Side chains at a nanobody interface with 7,8-dihydroneopterin aldolase

The target is 7,8-dihydroneopterin aldolase from Bacteroidales: MKSFIHIDDIRLHACHGVLPQEQLTGNDYIINVRVGYDISRAMYTDDVADTLNYAEVYNIIKEEMNVPSKLIEHVAGRITDHLMASYADITSITLRITKLNPPMGADCNGAGVEITVTRGDA

The starting binder is a nanobody (VHH) of 117 residues: QLQLVESGGGLVQAGGSMRLSCAASGFSNYNWMGWHRQAPGKQRELVAKIGLVTIDYDDSVKGRFTISRDNTKNTVYLQMNSLKVEDTAVYYCAAAIYRGTKSYVYWGQGTQVTVSS

The two are predicted to dock like this:
């Protein structure tokens, strides 16, 4: 059995980017994370200690988003590094970071990056 | 048991090169590892760090220093090129273990790097 824990449409404001206004005033972001984690023990025990706490995952994402980077690619790397280092039982992470209303002159809702990291591939 | 052992420091003339090594015991490839330095009278500062997929450098060393990791030897290296007198410091290997948002940093004993003009 494969299982995943996910958090959908995390909304955060952050100051990532190379443009001065992005660094000073920031942009709104939507983050989606999907974490490979075996939940079969918690399915049996109904015990919160036997699963991955998605509130802790959220707090890690929030903390890393609060540290500015020039590229959201780098932010995605920092989040996946932090999660993989914190929880040995994570098997994979898919992370999508979307900058809303990007300053690129396009009529779009957002632009962003998506990364998948699997334990053992690094 | 967690252990970090630095080697490779010494005296070098400005413009020269030096390579530092840090043998890490008890840490995994998923742990953050890096180098900090402390010049006389100054606070310890980050020089470079390497994670699973990220590398970060202090702006003062970008383009001159390169951090790398050999996962088969559990060893982290710092290649230092185009050395300047202001790079003179004690260099400390560091590694971090995360528990949620908290990190616990472990330090080596330090190795002296002296850059003479």

The site centres on a helical stretch of the target from G77 to S86, with the following loop and the C-terminal residues V117 to A122. Numbering is sequential along each chain and follows no antibody scheme. Every structure and outcome here is a computed view of the interface, and none is a laboratory measurement.

In the starting design, the backbones of CDR2 residues L52, V53 and T54 hydrogen-bond to target D81. In CDR1, Y30 lies against target M84 and R119, while in CDR3, Y98 covers target H82, A85 and S86. Each step makes one or more replacements in the current lead, the best nanobody so far, and is compared with it. The starting design is the first lead.

Step 1. T54S, in CDR2, makes predicted binding much weaker. In the lead, this threonine rests against target H74, G77 and R78 and hydrogen-bonds to D81 through both backbone and side chain. Serine keeps the hydroxyl but lacks the methyl group, which may supply packing and hold the hydroxyl in position. The variant has no reliable pose, so this explanation is an inference from the old contacts.

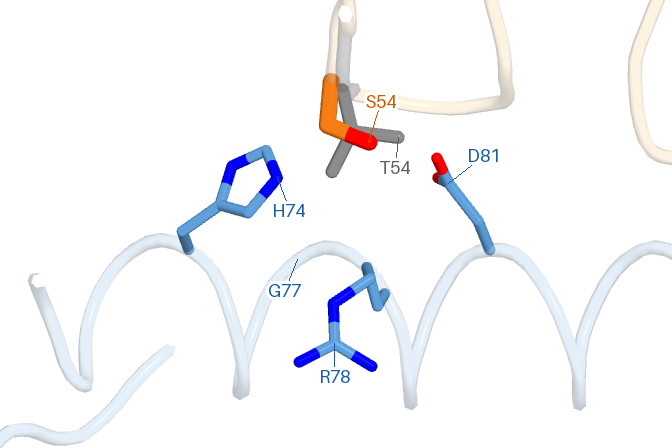
T54S laid onto the lead's pose, with the old side chain gray, the new one orange and target H74, G77, R78 and D81 blue. In every panel, a dashed line is a polar contact in that particular model; the text goes by what most predictions agree on, which may be fewer bonds.

Step 2. With I55Y, also in CDR2, predicted affinity is lower. The isoleucine only grazes target H74, and the tyrosine variant cannot be placed with confidence. So marginal a contact does not explain the loss.

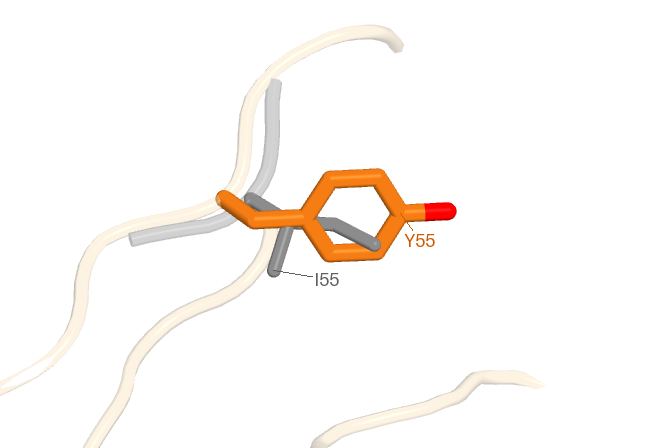
I55Y, with no target residue near enough to be drawn.

Step 3. L52D and I55M in CDR2 come with T101H in CDR3, and the modelled interface deteriorates sharply. Binder L52 normally lies against target M84 and A122, and binder T101 against target N59 and I60. The new contacts are uncertain. Aspartate would bring a negative charge to a largely nonpolar patch beside target D81, a plausible cost, but its effect cannot be separated from those of the other replacements.

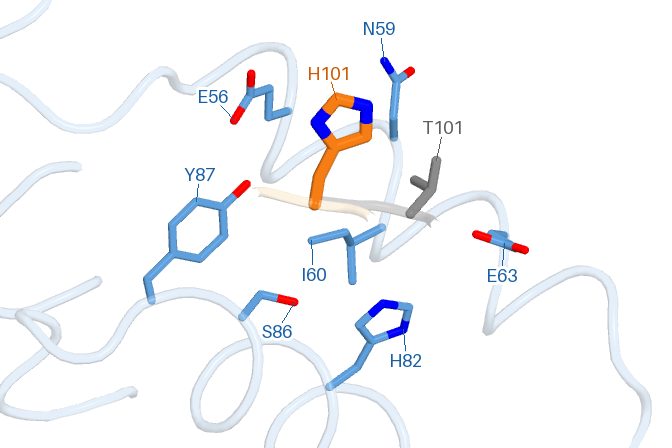
T101H laid onto the lead's pose, among target residues including N59, I60, E63 and H82.

Step 4. Combining W32Y in CDR1 with L52F and T54R in CDR2 gives far lower predicted affinity. Binder W32 has no persistent contact with the target, whereas L52 and T54 both help hold target D81. With no dependable pose and three simultaneous changes, the loss cannot be assigned to any one of them.

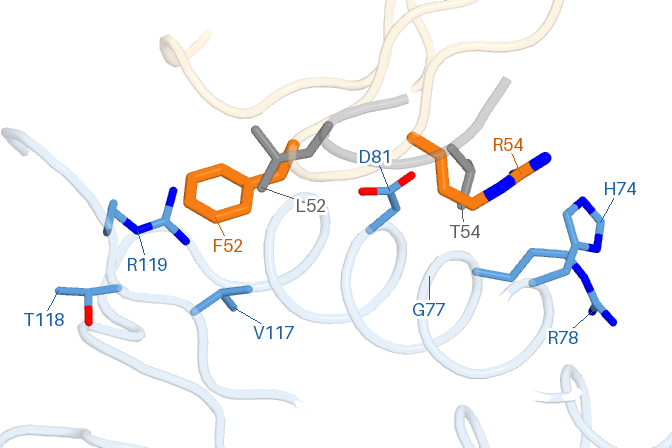
T54R and L52F, with target residues including G77, R78, D81, V117 and R119.

Step 5. T54R alone makes predicted binding much weaker, so it could account for the previous result by itself. Arginine might in principle pair with target D81, but the variant finds no well-defined binding mode. A long, positive side chain probably fits poorly where threonine sits close against target G77 and R78.

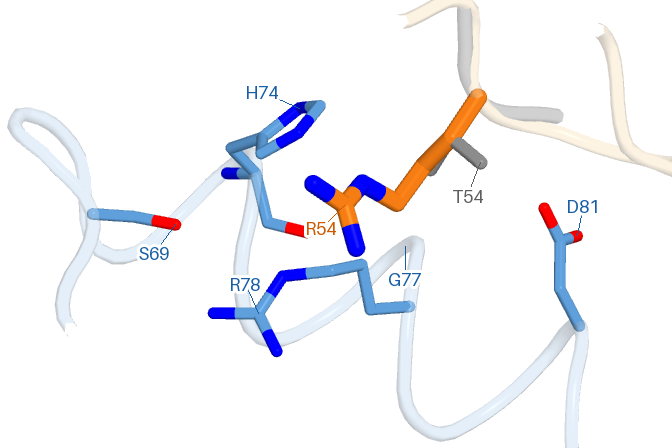
T54R laid onto the lead's pose, beside target S69, H74, G77, R78 and D81.

Step 6. T54L also leaves predicted affinity far lower. Leucine offers nonpolar surface, but it is bulkier than threonine and has no hydroxyl for target D81. Its placement is uncertain, yet the result suggests that hydrophobicity alone does not satisfy this position.

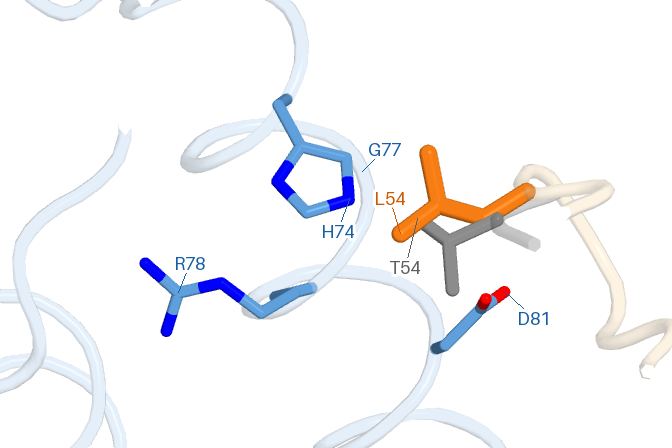
T54L, with target H74, G77, R78 and D81.

Step 7. Y30F, in CDR1, weakens predicted binding. The tyrosine leans on target M84 and R119 and hydrogen-bonds to the backbone of G120. Phenylalanine keeps the ring and removes the hydroxyl, so losing that bond is the likely cost, although the variant's own contacts are unresolved.

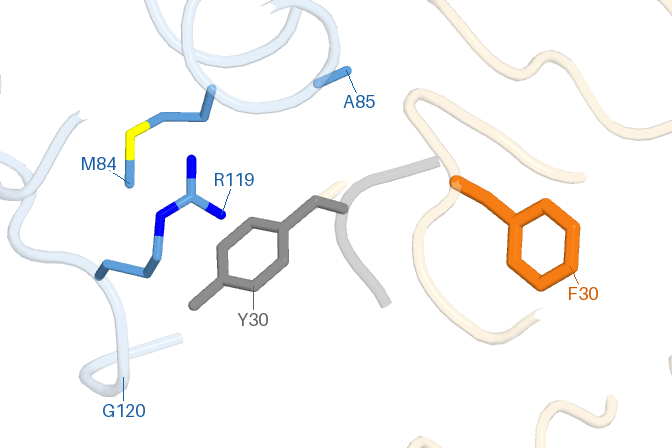
Y30F laid onto the lead's pose, near target M84, A85, R119 and G120.

Step 8. With G51T, in CDR2, the modelled interface deteriorates greatly. The glycine only brushes target D81, but it directly precedes the binder segment whose backbone holds that aspartate. A branched side chain may crowd this segment or alter its shape, though there is no trustworthy pose to confirm either.

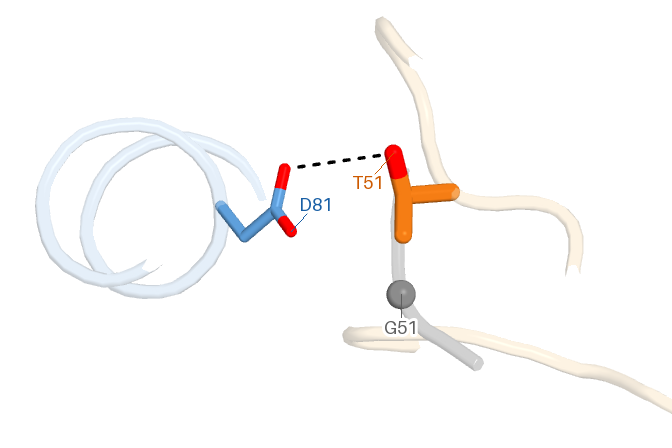
G51T beside target D81.

Step 9. Y30M, T54R and Y98F, one in each CDR, together make predicted affinity far lower. They remove the hydroxyls that bond to target G120 and D81, as well as the one on the ring beside target H82, and the complex is no longer placed reliably. Because T54R alone causes a large loss, this step says little about the other two.

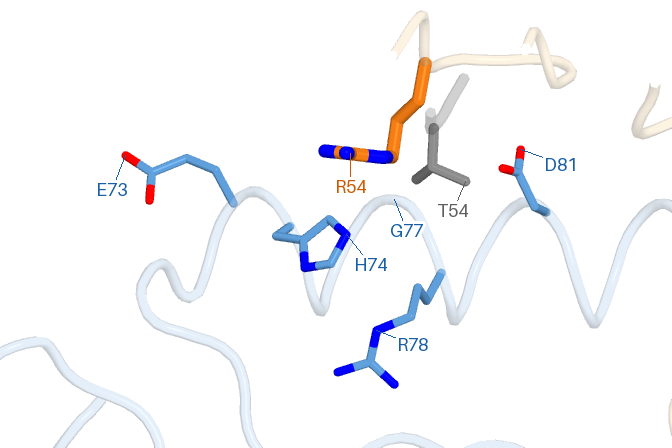
T54R, with target E73, H74, G77, R78 and D81.

Step 10. T54N makes predicted binding much weaker. Asparagine can donate a hydrogen bond, but its polar group lies farther from the backbone, and no settled arrangement against target D81 emerges. Serine, arginine, leucine and asparagine all fare badly here, which suggests that the site needs threonine's combination of a hydroxyl and a compact, branched shape.

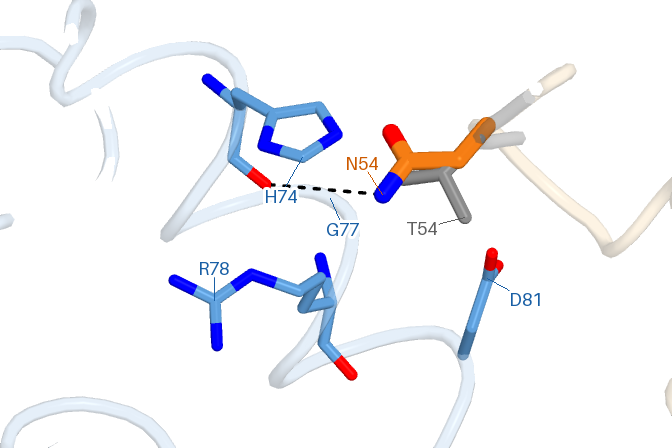
T54N, with target H74, G77, R78 and D81.

Step 11. T101H on its own lowers predicted affinity. This CDR3 threonine touches target N59 and I60, away from the central helix, and a larger ring may fit there less well, although its position is uncertain. The loss is smaller than in step 3, implying that L52D, I55M or both add to the damage in that combination.

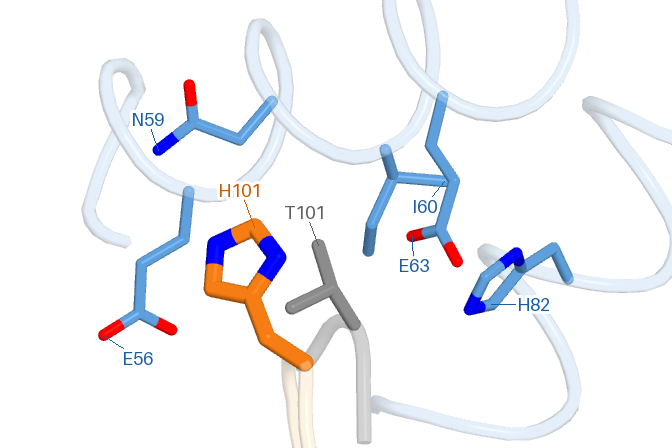
T101H, with target E56, N59, I60, E63 and H82.

Step 12. G100Q, in CDR3, gives weaker predicted binding. The glycine's backbone hydrogen-bonds to target H82. Glutamine adds bulk and restricts backbone angles, either of which could disturb the loop, but the variant is modelled too uncertainly to tell. The starting design is still the current lead.

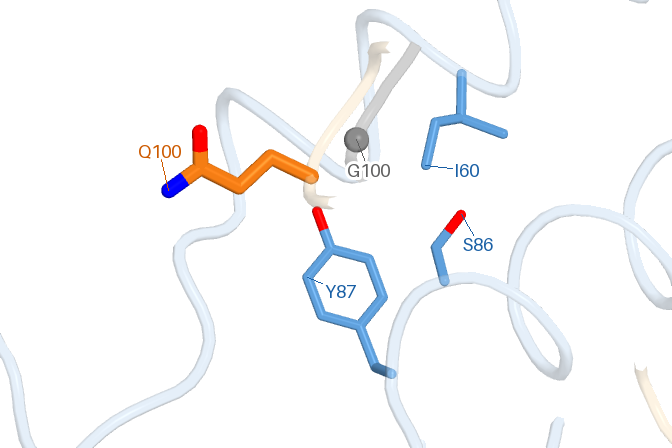
G100Q, with target I60, S86 and Y87.

Step 13. With N31L, in CDR1, the modelled interface improves. The asparagine has no lasting contact, whereas leucine settles against target D81, H82 and A85, probably supplying useful nonpolar packing along the helix. The pose also shifts. Binder N29 gains hydrogen bonds to target R119 and to the backbones of M84 and A85, while binder Y30 loses its packing on target R119 and its bond to G120. The benefit may therefore come partly from rearranged neighbours. N31L is carried forward.

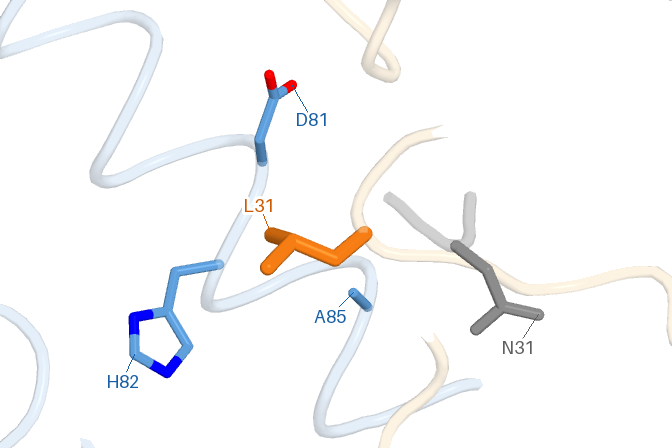
N31L, with target D81, H82 and A85.

Step 14. L52F, in CDR2, raises predicted affinity. Phenylalanine keeps the backbone bond to target D81 and the contacts with M84 and A122, and it adds packing against D81, V117 and R119. The broad ring appears to fill the space between the target's helix and its C-terminal strand more fully. Elsewhere, binder N29 gains contact with target A88, and binder V53 loses contact with target V117. L52F joins the current lead. It was also present in step 4, a reminder that a poor combination does not condemn each of its members.

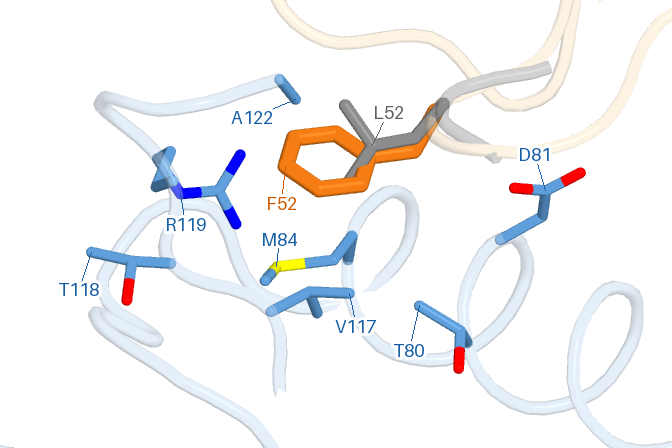
L52F, among target residues including D81, M84, V117, R119 and A122.

Step 15. A96D, K102S and V105D, all in CDR3, make predicted binding far weaker. None of the original residues touches the target consistently, and the variant has no dependable pose, so contacts do not explain the result. Adding two aspartates and removing a lysine makes the loop more negative and might disrupt its conformation.

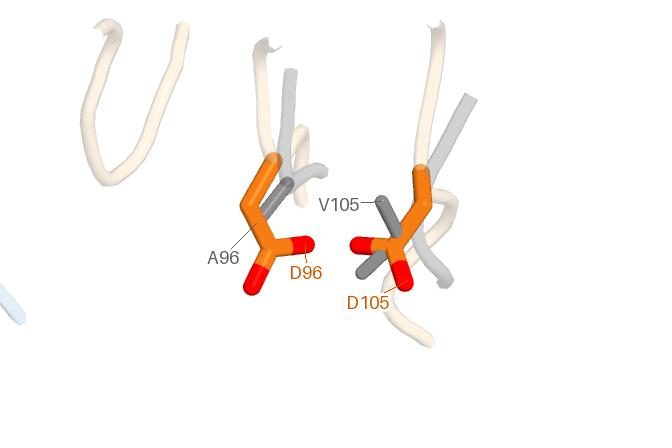
A96D and V105D, with no target residue near enough to be drawn.

Step 16. N29Y, in CDR1, makes the modelled interface deteriorate sharply. In the current lead, the asparagine hydrogen-bonds to target R119 and to the backbones of M84 and A85. Tyrosine lies against target A88 and R119 but makes none of those bonds. A small amide seems well matched to the exposed backbone at the end of the helix, and ring packing evidently does not compensate for it.

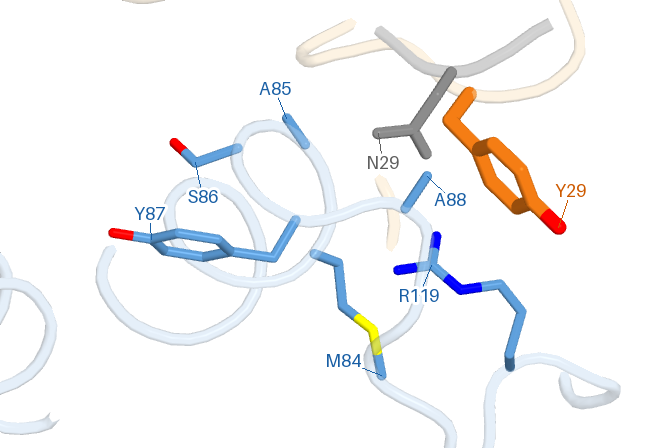
N29Y, with target M84 through A88 and R119.

Step 17. Y30F in CDR1, D56E in CDR2 and S103K in CDR3 together give higher predicted affinity. Binder position 30 only skims target A85 before and after, position 56 loses a faint contact with target H74, and position 103 has no regular partner either way. Binder Y98 also loses its packing on target A85. These contacts do not explain the gain, and no single replacement can take the credit. Y30F is probably tolerated now, unlike in step 7, because the bond to target G120 was already lost when the pose shifted. All three replacements are carried forward.

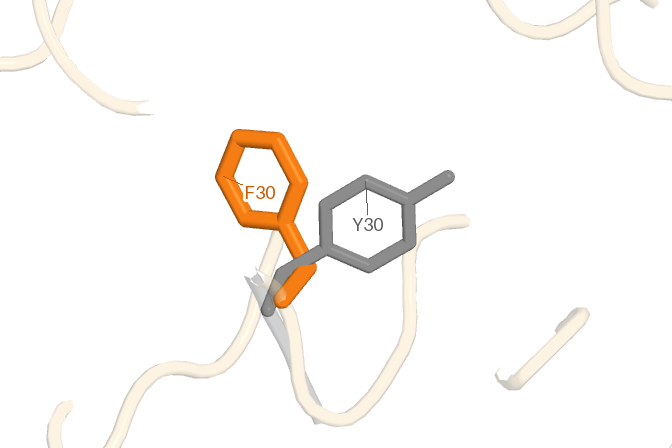
Y30F, with no target residue close enough to appear.

Step 18. With L31F, T54R and Y98A, one in each CDR, predicted binding is much weaker. Binder F31 lies against target D81, H82 and A85, while binder A98 loses tyrosine's hydrogen bond to target H82. Binder R54 trades threonine's hydrogen bond for a salt bridge with target D81. Elsewhere, binder G100 gains a backbone bond to target H82, and binder T101 reaches target N59 and E63. T54R is the leading suspect given step 5, though L31F is not tested alone. A new salt bridge and added contacts do not guarantee a better design.

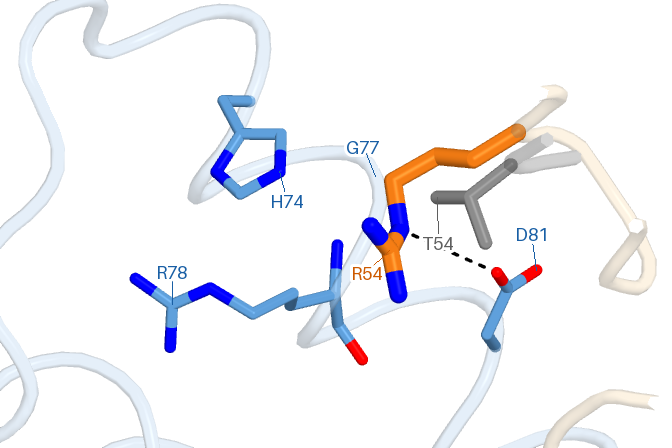
T54R, with target H74, G77, R78 and D81.

Step 19. Y98A alone leaves predicted affinity essentially unchanged. The tyrosine packs against and hydrogen-bonds to target H82, whereas alanine only grazes H82, A85 and S86. Neighbours may compensate: binder L31 gains packing on target H82, binder G100 bonds to that histidine through its backbone, and binder T101 meets target N59. This points to T54R, L31F or the combination as the source of the loss in step 18. The current lead keeps Y98.

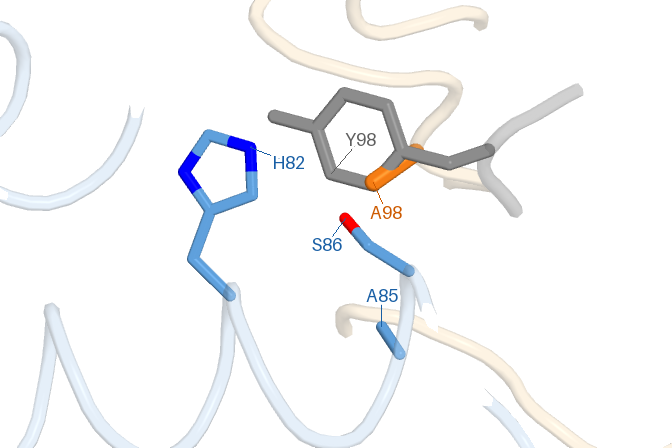
Y98A, with target H82, A85 and S86.

The best design overall is the lead from step 17, which carries Y30F, N31L, L52F, D56E and S103K. Its interface is modelled with confidence, and its predicted binding is much stronger than that of the starting design.

Its sequence is: QLQLVESGGGLVQAGGSMRLSCAASGFSNFLWMGWHRQAPGKQRELVAKIGFVTIEYDDSVKGRFTISRDNTKNTVYLQMNSLKVEDTAVYYCAAAIYRGTKKYVYWGQGTQVTVSS

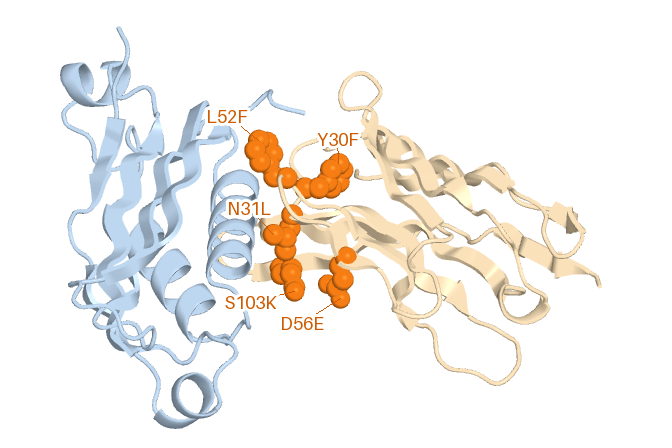
The whole final complex, with the target pale blue, the binder pale orange and the side chains that differ from the start shown as orange spheres.

Against this target, the predictions favor a binder built around target D81. The backbones of binder F52 and V53 hydrogen-bond to it, as does the side chain of T54, and V53 also packs against target G77, T80 and V117. Threonine is strongly preferred at binder position 54 over every alternative tried, and glycine is preferred over threonine at 51. Around this polar centre, the predictions favor nonpolar packing, with leucine at binder position 31 against the helix and phenylalanine at 52 reaching target M84, V117 and R119. At the end of the helix, they favor the small amide of binder N29 over an aromatic ring. Binder Y98 engages target H82, but alanine serves about as well.

The changes to avoid, on these predictions, are replacing binder T54, adding bulk at 29 or 51, and the acidic CDR3 combination of A96D, K102S and V105D. Preferences at the edge of the interface, such as at binder position 30, appear to depend on the pose and are worth rechecking whenever it shifts.